The starting design is a 64-residue minibinder that lays its first strand alongside a strand of the target, the peroxisomal 16.0 kDa heat shock protein of rice (Oryza sativa subsp. japonica).

Target sequence: MADLFFGGPFRRILYGRPFPPDWASASATAAMDWVETPTSHVLRINVPGLGKDDVKVQVEDGNVLTVRGAAPHAAAEKEREREKDVVWHVAERGRPEFAREVALPAEVRVEQIRASVDNGVLTVVVPKEPAPARPRTRPIAVSSKL

Starting binder: SPMVIDIFIFEHDGKKYLLLRFEGRPYAADEDGNVEVYDENGRLLPLSARQRRFVLRHFRRYVQ

Structure prediction before any mutation:
């Protein structure tokens, strides 16, 4: 195969893939649905193996929603370091720490955002600002003579 | 289209790295301030100063 890289400090890591983030696999691991209802945006993000204390949800200036998830098997990796006469024949559950940044529309109520984790799914509900109550059209009276 | 950034942090040989995907385009950054951007086939693309600052800002945010 022709070498399509021009070189760079990441070439060995990306080619060597001893621990490559798989762009397709990573997308499936932290897969997100974003639906919009008349009153809310609802985001649902797969966070298998994570509980509420393993996920951090923030909103920053400019309506950027940030979701950060700890590595799903961080405890297992720490136990490998403390090793107690064990042999690891297969260790495929490790995944990197992840984050997602989502730019929310301007018409949302940031102060009313709610987040919860249940059965390995993070749900973030983003209420919308209500639509204006009055149309911008205004009738103009037409007068007549006689 | 929603504006979404995907970020992954990993460690290799005791050094931390960030992979970032934005608008379908992957970026990589390391602790030494190196940044690369690739097309969807993994080919190296030219990196603008704005792109470099963007990726390094995210590196500092998530890896520090």
């Amino acid at each position: 195969m022709a070498d399509l890289f021009f070189g760079g400090p990441f070439r060995r890591i990306l080619y060597g893939r001893p621990f490559p983030p798989d762009w397709a696999s990573a997308s499936a691991t932290a897969a997100m649905d974003w639906v919009e209802t008349p009153t809310s945006h609802v985001l649902r993000i797969n966070v298998p193996g994570l509980g509420k204390d393993d996920v951090k949800v923030q909103v920053e200036d400019g309506n950027v929603l940030t979701v950060r998830g700890a590595a799903p098997h961080a405890a297992a990796e720490k136990e490998r370091e403390r090793e107690k006469d064990v042999v690891w024949h297969v260790a495929e559950r490790g995944r990197p720490e992840f984050a997602r940044e989502v730019a929310l529309p301007a018409e949302v109520r940031v102060e009313q955002i709610r987040a919860s984790v249940d059965n390995g799914v993070l749900t973030v509900v983003v209420p919308k600002e209500p639509a204006p109550a009055r149309p911008r059209t205004r009738p103009i009276a037409v007068s007549s003579k006689l | 289209s929603p504006m979404v950034i995907d970020i992954f942090i990993f460690e290799h040989d005791g050094k931390k790295y960030l992979l970032l995907r934005f608008e379908g385009r992957p970026y990589a950054a390391d602790e030494d301030g190196n940044v690369e951007v690739y097309d969807e086939n993994g080919r190296l693309l030219p990196l603008s100063a704005r792109q470099r600052r963007f990726v390094l800002r995210h590196f500092r945010r998530y890896v520090q």

All interfaces here are computer models, and effects on binding are predicted from them, not measured.

Binder Met3, Ile5, Ile7 and Ile9 form backbone hydrogen bonds with target Ala103, Glu101, Ala99 and Glu97, respectively. The binder's sheet also meets the target's hydrophobic Phe10, Ile13 and Trp23, while its helix brings His58, Arg61 and Tyr62 to target Glu101. Each mutant is compared with its parent, the best design so far.

Glu36 to Ile, in the binder's fourth strand, leaves predicted binding essentially unchanged. The glutamate lies against target Phe10, whereas the isoleucine meets target Ile13 in a shifted pose. Binder His12 and Tyr17 lose their hold on that same Ile13, so the new hydrophobic contact may only replace others. The parent stays.

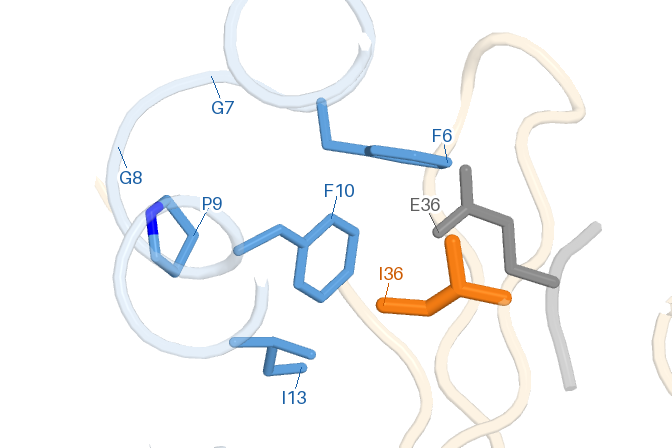
Glu36 to Ile near target Phe10 and Ile13, with the old side chain gray, the new one orange and target residues blue. Each close-up shows one of several predicted models, with close polar atoms joined by dashes; only those that persist from model to model count as bonds in the text.

Arg43 to Phe, in a binder loop, also makes little difference to predicted affinity. The arginine touches target Leu4, but the phenylalanine finds no lasting partner, which suggests that this loop contact contributes little. The mutation is dropped.

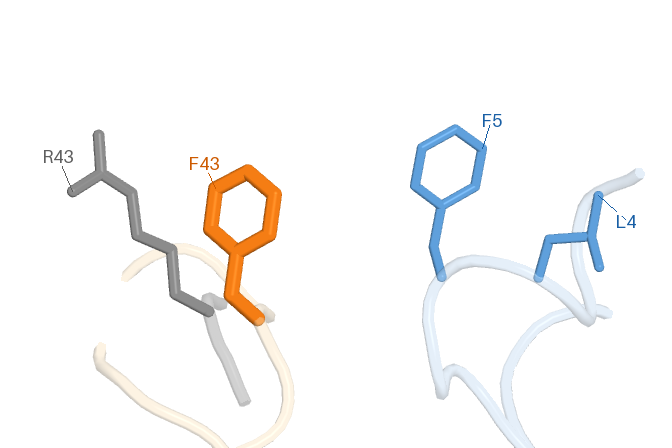
Arg43 to Phe, with target Leu4 and Phe5.

Val4 to Asn, Arg21 to Met and Asp30 to Leu, spread over three strands, are together neutral in the calculation. As the pose shifts, position 4 trades contact with target Met32 for a hydrogen bond to target Arg100. Position 21 moves from target Trp23 to Met1, and position 30 from target Phe10 to Ile13. Individual gains and losses could be cancelling, and none of the mutations is kept.

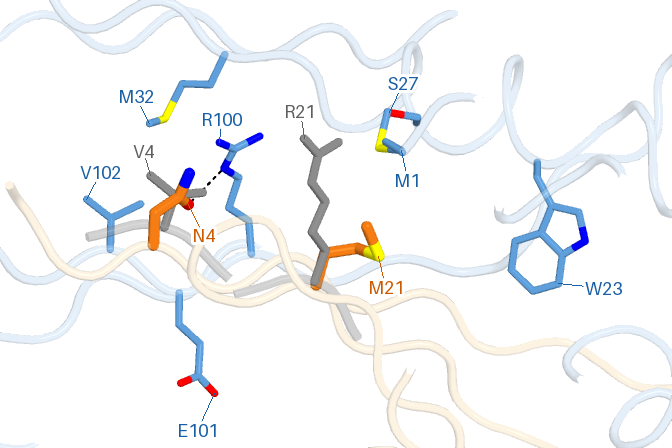
Val4 to Asn and Arg21 to Met, with target Met1, Trp23, Met32 and Arg100.

Ile5 to Tyr is predicted to impair binding. In the parent, this first-strand isoleucine pairs its backbone with target Glu101 and rests against that residue. The mutant cannot be placed reliably on the target, so there are no new contacts to interpret. The larger ring may fit poorly beside the paired strands, and Ile5 remains.

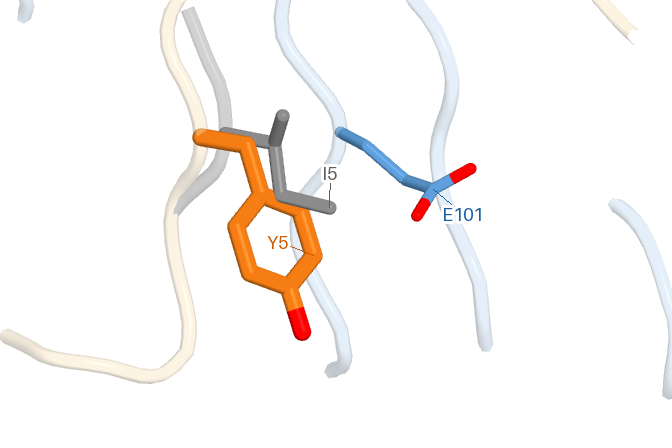
Ile5 to Tyr, with target Glu101.

Pro2 to Ser, Phe8 to Arg and Asp13 to Glu give a better predicted binder. On the first strand, Phe8 contacts target Ala26, Pro96 and Phe98. Arg8 keeps target Phe98, adds Trp23, forms a salt bridge with Asp22 and hydrogen bonds to the backbone of Thr29. Arginine plausibly suits this mixed site because it can lie against aromatic rings while its charged tip reaches polar partners. Loop positions 2 and 13 make no persistent contact before or after, though their contribution cannot be excluded. All three mutations pass into the new parent.

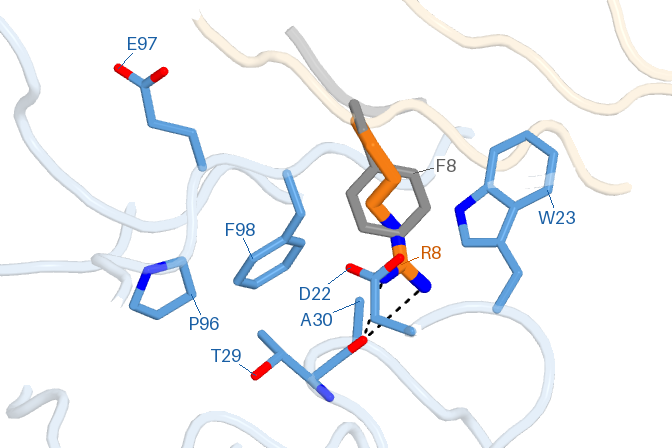
Phe8 to Arg among target Asp22, Trp23, Thr29 and Phe98.

With Arg8 to Trp, Gly42 to Asp and Leu44 to Pro, predicted binding is about the same. Trp8 gives up the arginine's polar bonds but spreads over target Phe19, Ala26, Ser27, Pro96 and Phe98. The two loop positions, previously only grazing the target, now contact its Pro21 and Phe5. Broader packing may compensate for the lost salt bridge, but the parent is not replaced.

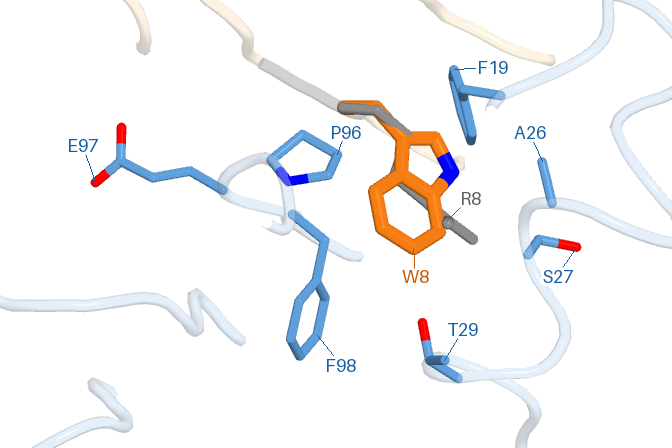
Arg8 to Trp, with target Phe19, Ala26, Ser27, Pro96 and Phe98.

Leu19 to Tyr, in the second strand, lowers predicted affinity. Leucine sits on target Pro20 and Trp23, while tyrosine reaches target Leu14, Phe19 and Trp23, hydrogen bonding to the tryptophan. However, binder Arg8 loses target Trp23, and binder Arg21 and Pro26 lose target Phe19. The bulkier ring may disturb its neighbours more than its own contacts repay. Leu19 is retained.

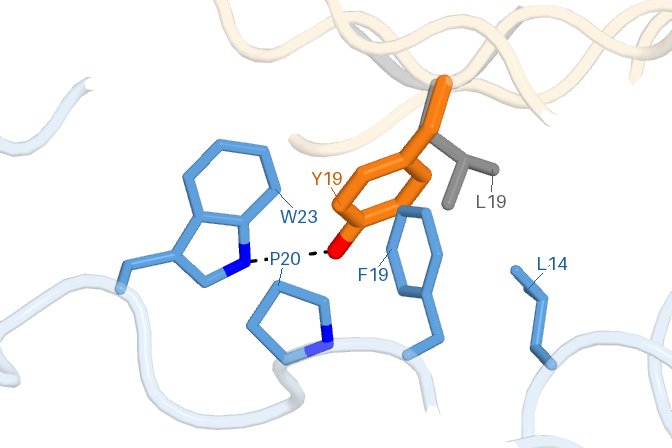
Leu19 to Tyr beside target Leu14, Phe19, Pro20 and Trp23.

Glu23 to Arg with His58 to Arg is favored by the calculation. On the binder helix, the histidine's hydrogen bond to target Glu101 becomes a salt bridge, a natural pairing for an acidic partner. Loop position 23 has no stable target contact in either form, although its charge reversal could act at a distance. The salt bridge is a likely contributor, but the two mutations are not tested separately. This mutant becomes the parent.

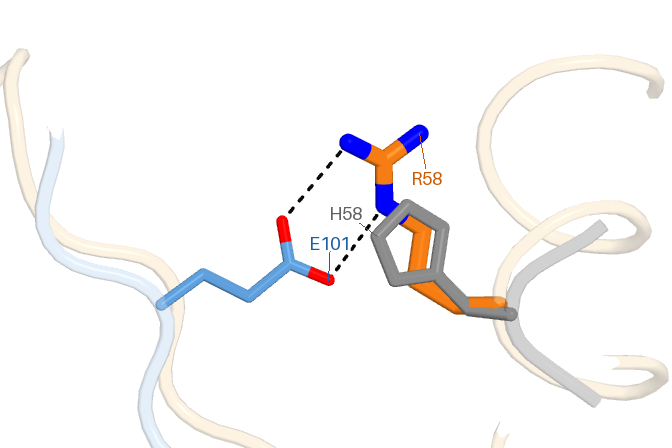
His58 to Arg, with target Glu101.

Val4 to Phe, Ile7 to Met and Val35 to Thr make a poorer predicted binder. Position 4 leaves target Met32 and Trp34 for Val102. Met7 keeps the backbone bond to target Ala99 and extends to Arg100 and Glu101, while position 35, in the fourth strand, still only brushes target Phe10. Binder Met3 also loses target Trp34, and binder Arg8 loses target Phe98. These lost aromatic contacts may outweigh the additions, and the set is discarded.

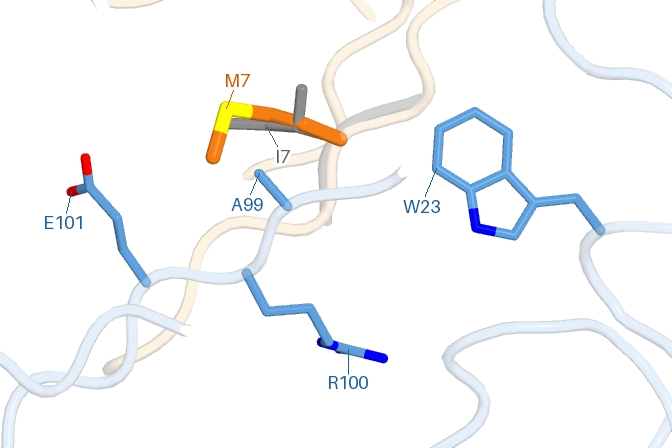
Ile7 to Met, with target Trp23, Ala99, Arg100 and Glu101.

After Ile7 to Tyr, Asn34 to Trp and Tyr38 to Thr, predicted affinity decreases sharply. Tyr7 preserves the pairing with target Ala99 and adds a hydrogen bond to Glu101. In the fourth strand, position 34 moves from target Pro9 and Phe10 to Arg12, Ile13 and Arg17, and position 38 from target Leu14 and Pro18 to Pro9. The binder shifts, and its Arg8 loses target Trp23, Thr29 and Phe98. That rearrangement may explain the decline, though no single mutation can be blamed. The parent stands.

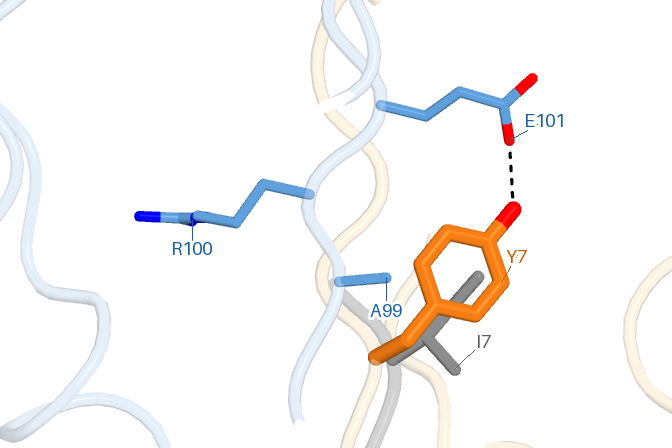
Ile7 to Tyr alongside target Ala99, Arg100 and Glu101.

Met3 to Arg, in the loop before the first strand, increases predicted affinity. Arginine preserves the methionine's contact with target Trp34 and its backbone pairing with Ala103. It also rests against target Ala103 and Pro105 and makes a further hydrogen bond to the Ala103 backbone. No salt bridge appears, so the benefit probably comes from reach and hydrogen bonding. Arg3 is carried forward.

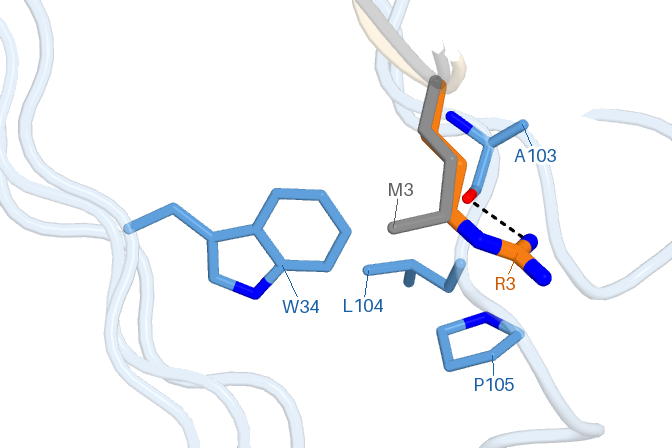
Met3 to Arg, with target Trp34, Ala103 and Pro105.

Ile9 to Lys, in the first strand, is disfavored by the calculation. Lysine keeps the isoleucine's backbone bond and packing with target Glu97 and adds a salt bridge to it, but also brings positive charge close to target Arg68. Binder Tyr62 loses its hydrogen bond with that arginine. Repulsion may cost more than the salt bridge gains, and Ile9 stays.

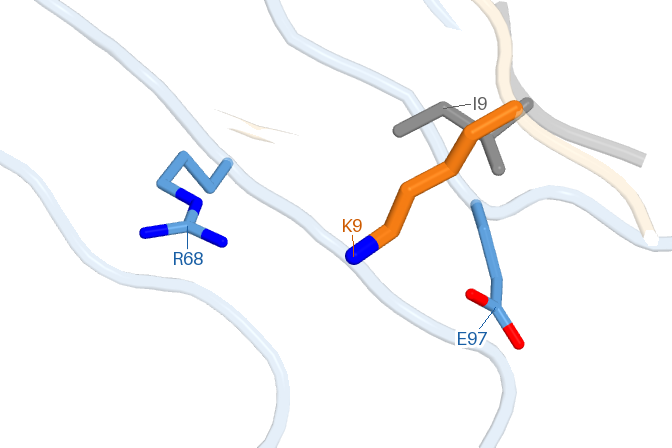
Ile9 to Lys, with target Arg68 and Glu97.

With Asp6 to Tyr, Ile7 to Leu and Tyr17 to Phe, predicted binding is reduced. Tyr6 contacts target Trp23, Ala30 and Arg100 but cannot reproduce the aspartate's salt bridge to Arg100. It also bonds to the backbone of target Thr29, which binder Arg8 releases. Leu7 and the second-strand Phe17 keep their predecessors' contacts, pointing to position 6 as the likely, though unproven, cause. None of these mutations is adopted.

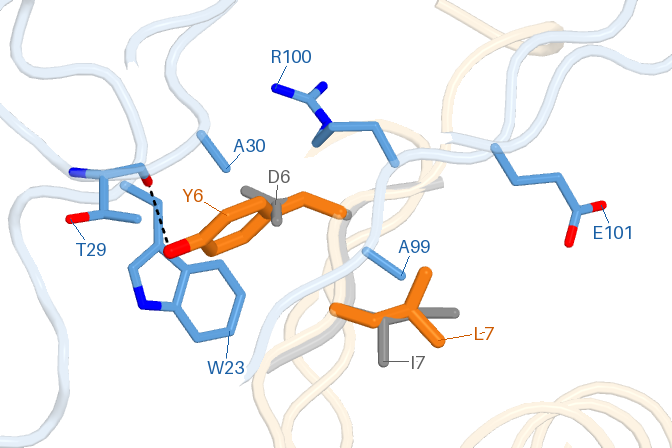
Asp6 to Tyr and Ile7 to Leu, with target Trp23, Thr29, Ala99 and Arg100.

Leu19 to Ile, Leu20 to Met and Arg58 to Tyr are predicted to impair binding severely. In the second strand, Ile19 keeps target Pro20 and Trp23 but loses Phe19, and position 20 loses a marginal contact with Trp23. On the helix, Tyr58 replaces the salt bridge to target Glu101 with a hydrogen bond and packing, while binder Ile5 and Tyr62 stop packing against that glutamate. Losses at both sites may contribute, and the parent is kept.

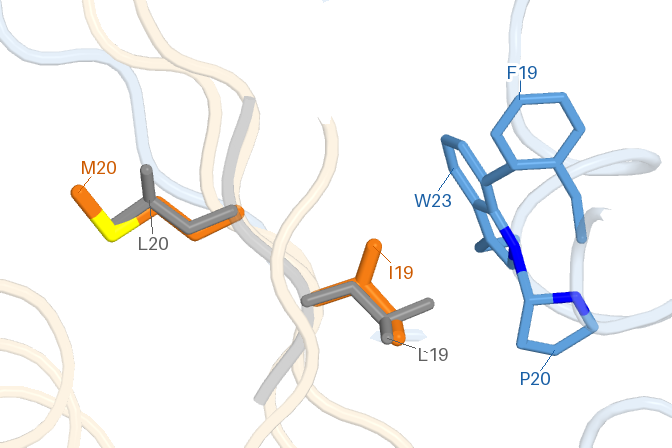
Leu19 to Ile and Leu20 to Met, with target Phe19, Pro20 and Trp23.

Leu19 to Ile, Glu36 to Ser and Tyr62 to Asn yield a much poorer predicted binder. The helix's Tyr62 spans target Thr66, Arg68, Ala99 and Glu101, whereas asparagine offers only a hydrogen bond to Arg68. Binder Arg61 also loses its salt bridge to target Glu101. Ile19 retains only target Trp23, and Ser36 keeps target Phe10 but loses Gly8 and Pro9. All three positions cover less of the target, so the cost may be shared. The mutant is set aside.

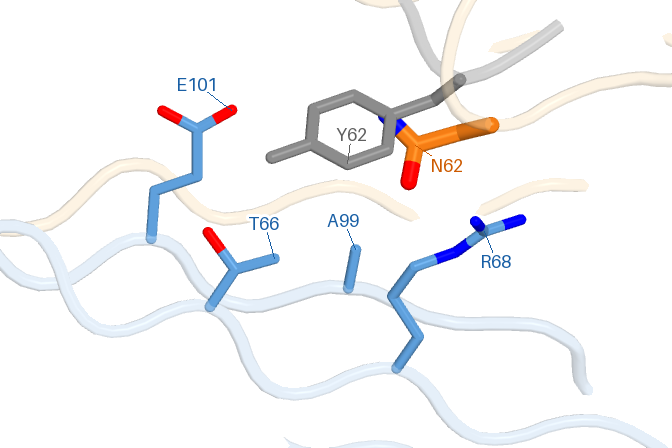
Tyr62 to Asn, with target Thr66, Arg68, Ala99 and Glu101.

The best design overall carries Pro2 to Ser, Met3 to Arg, Phe8 to Arg, Asp13 to Glu, Glu23 to Arg and His58 to Arg. It is a far better predicted binder than the starting design, and its interface is modelled with confidence.

Final binder: SSRVIDIRIFEHEGKKYLLLRFRGRPYAADEDGNVEVYDENGRLLPLSARQRRFVLRRFRRYVQ

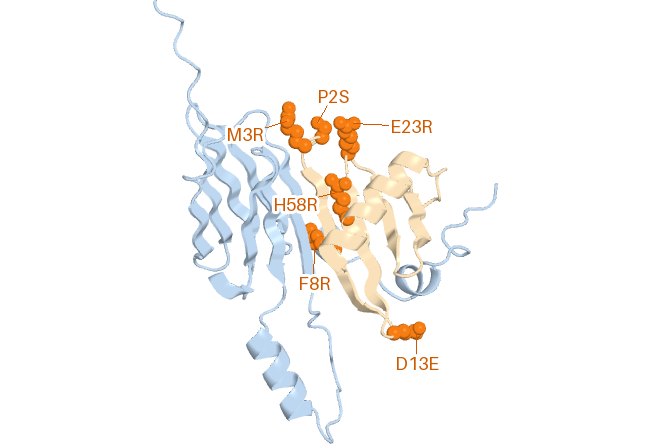
The final complex, with the target pale blue, the binder pale orange and side chains that differ from the start as orange spheres.

The predictions favor a binder whose first strand pairs with target Glu97 through Ala103, with isoleucine at binder positions 5, 7 and 9, valine at 4, and aspartate at 6 facing target Arg100. They favor arginine at position 3 to reach the target's Ala103 backbone, at 8 to bridge target Asp22 and the nearby aromatic rings, and at 58 to join binder Arg61 at target Glu101. Only the benefit of Arg3 is shown in isolation, and a mutant containing Trp8 does about as well as its Arg8 parent. The favored designs also keep Leu19 against target Pro20 and Trp23, and the broad ring of Tyr62 across the target's strands.

The calculations disfavor tyrosine at binder positions 5 and 19, and lysine at 9 beside target Arg68. They also disfavor combinations that put aromatic residues at 4, 6 or 7, or that remove Arg58 or Tyr62. Against this target, a new hydrogen bond or salt bridge appears most useful when the surrounding contacts survive.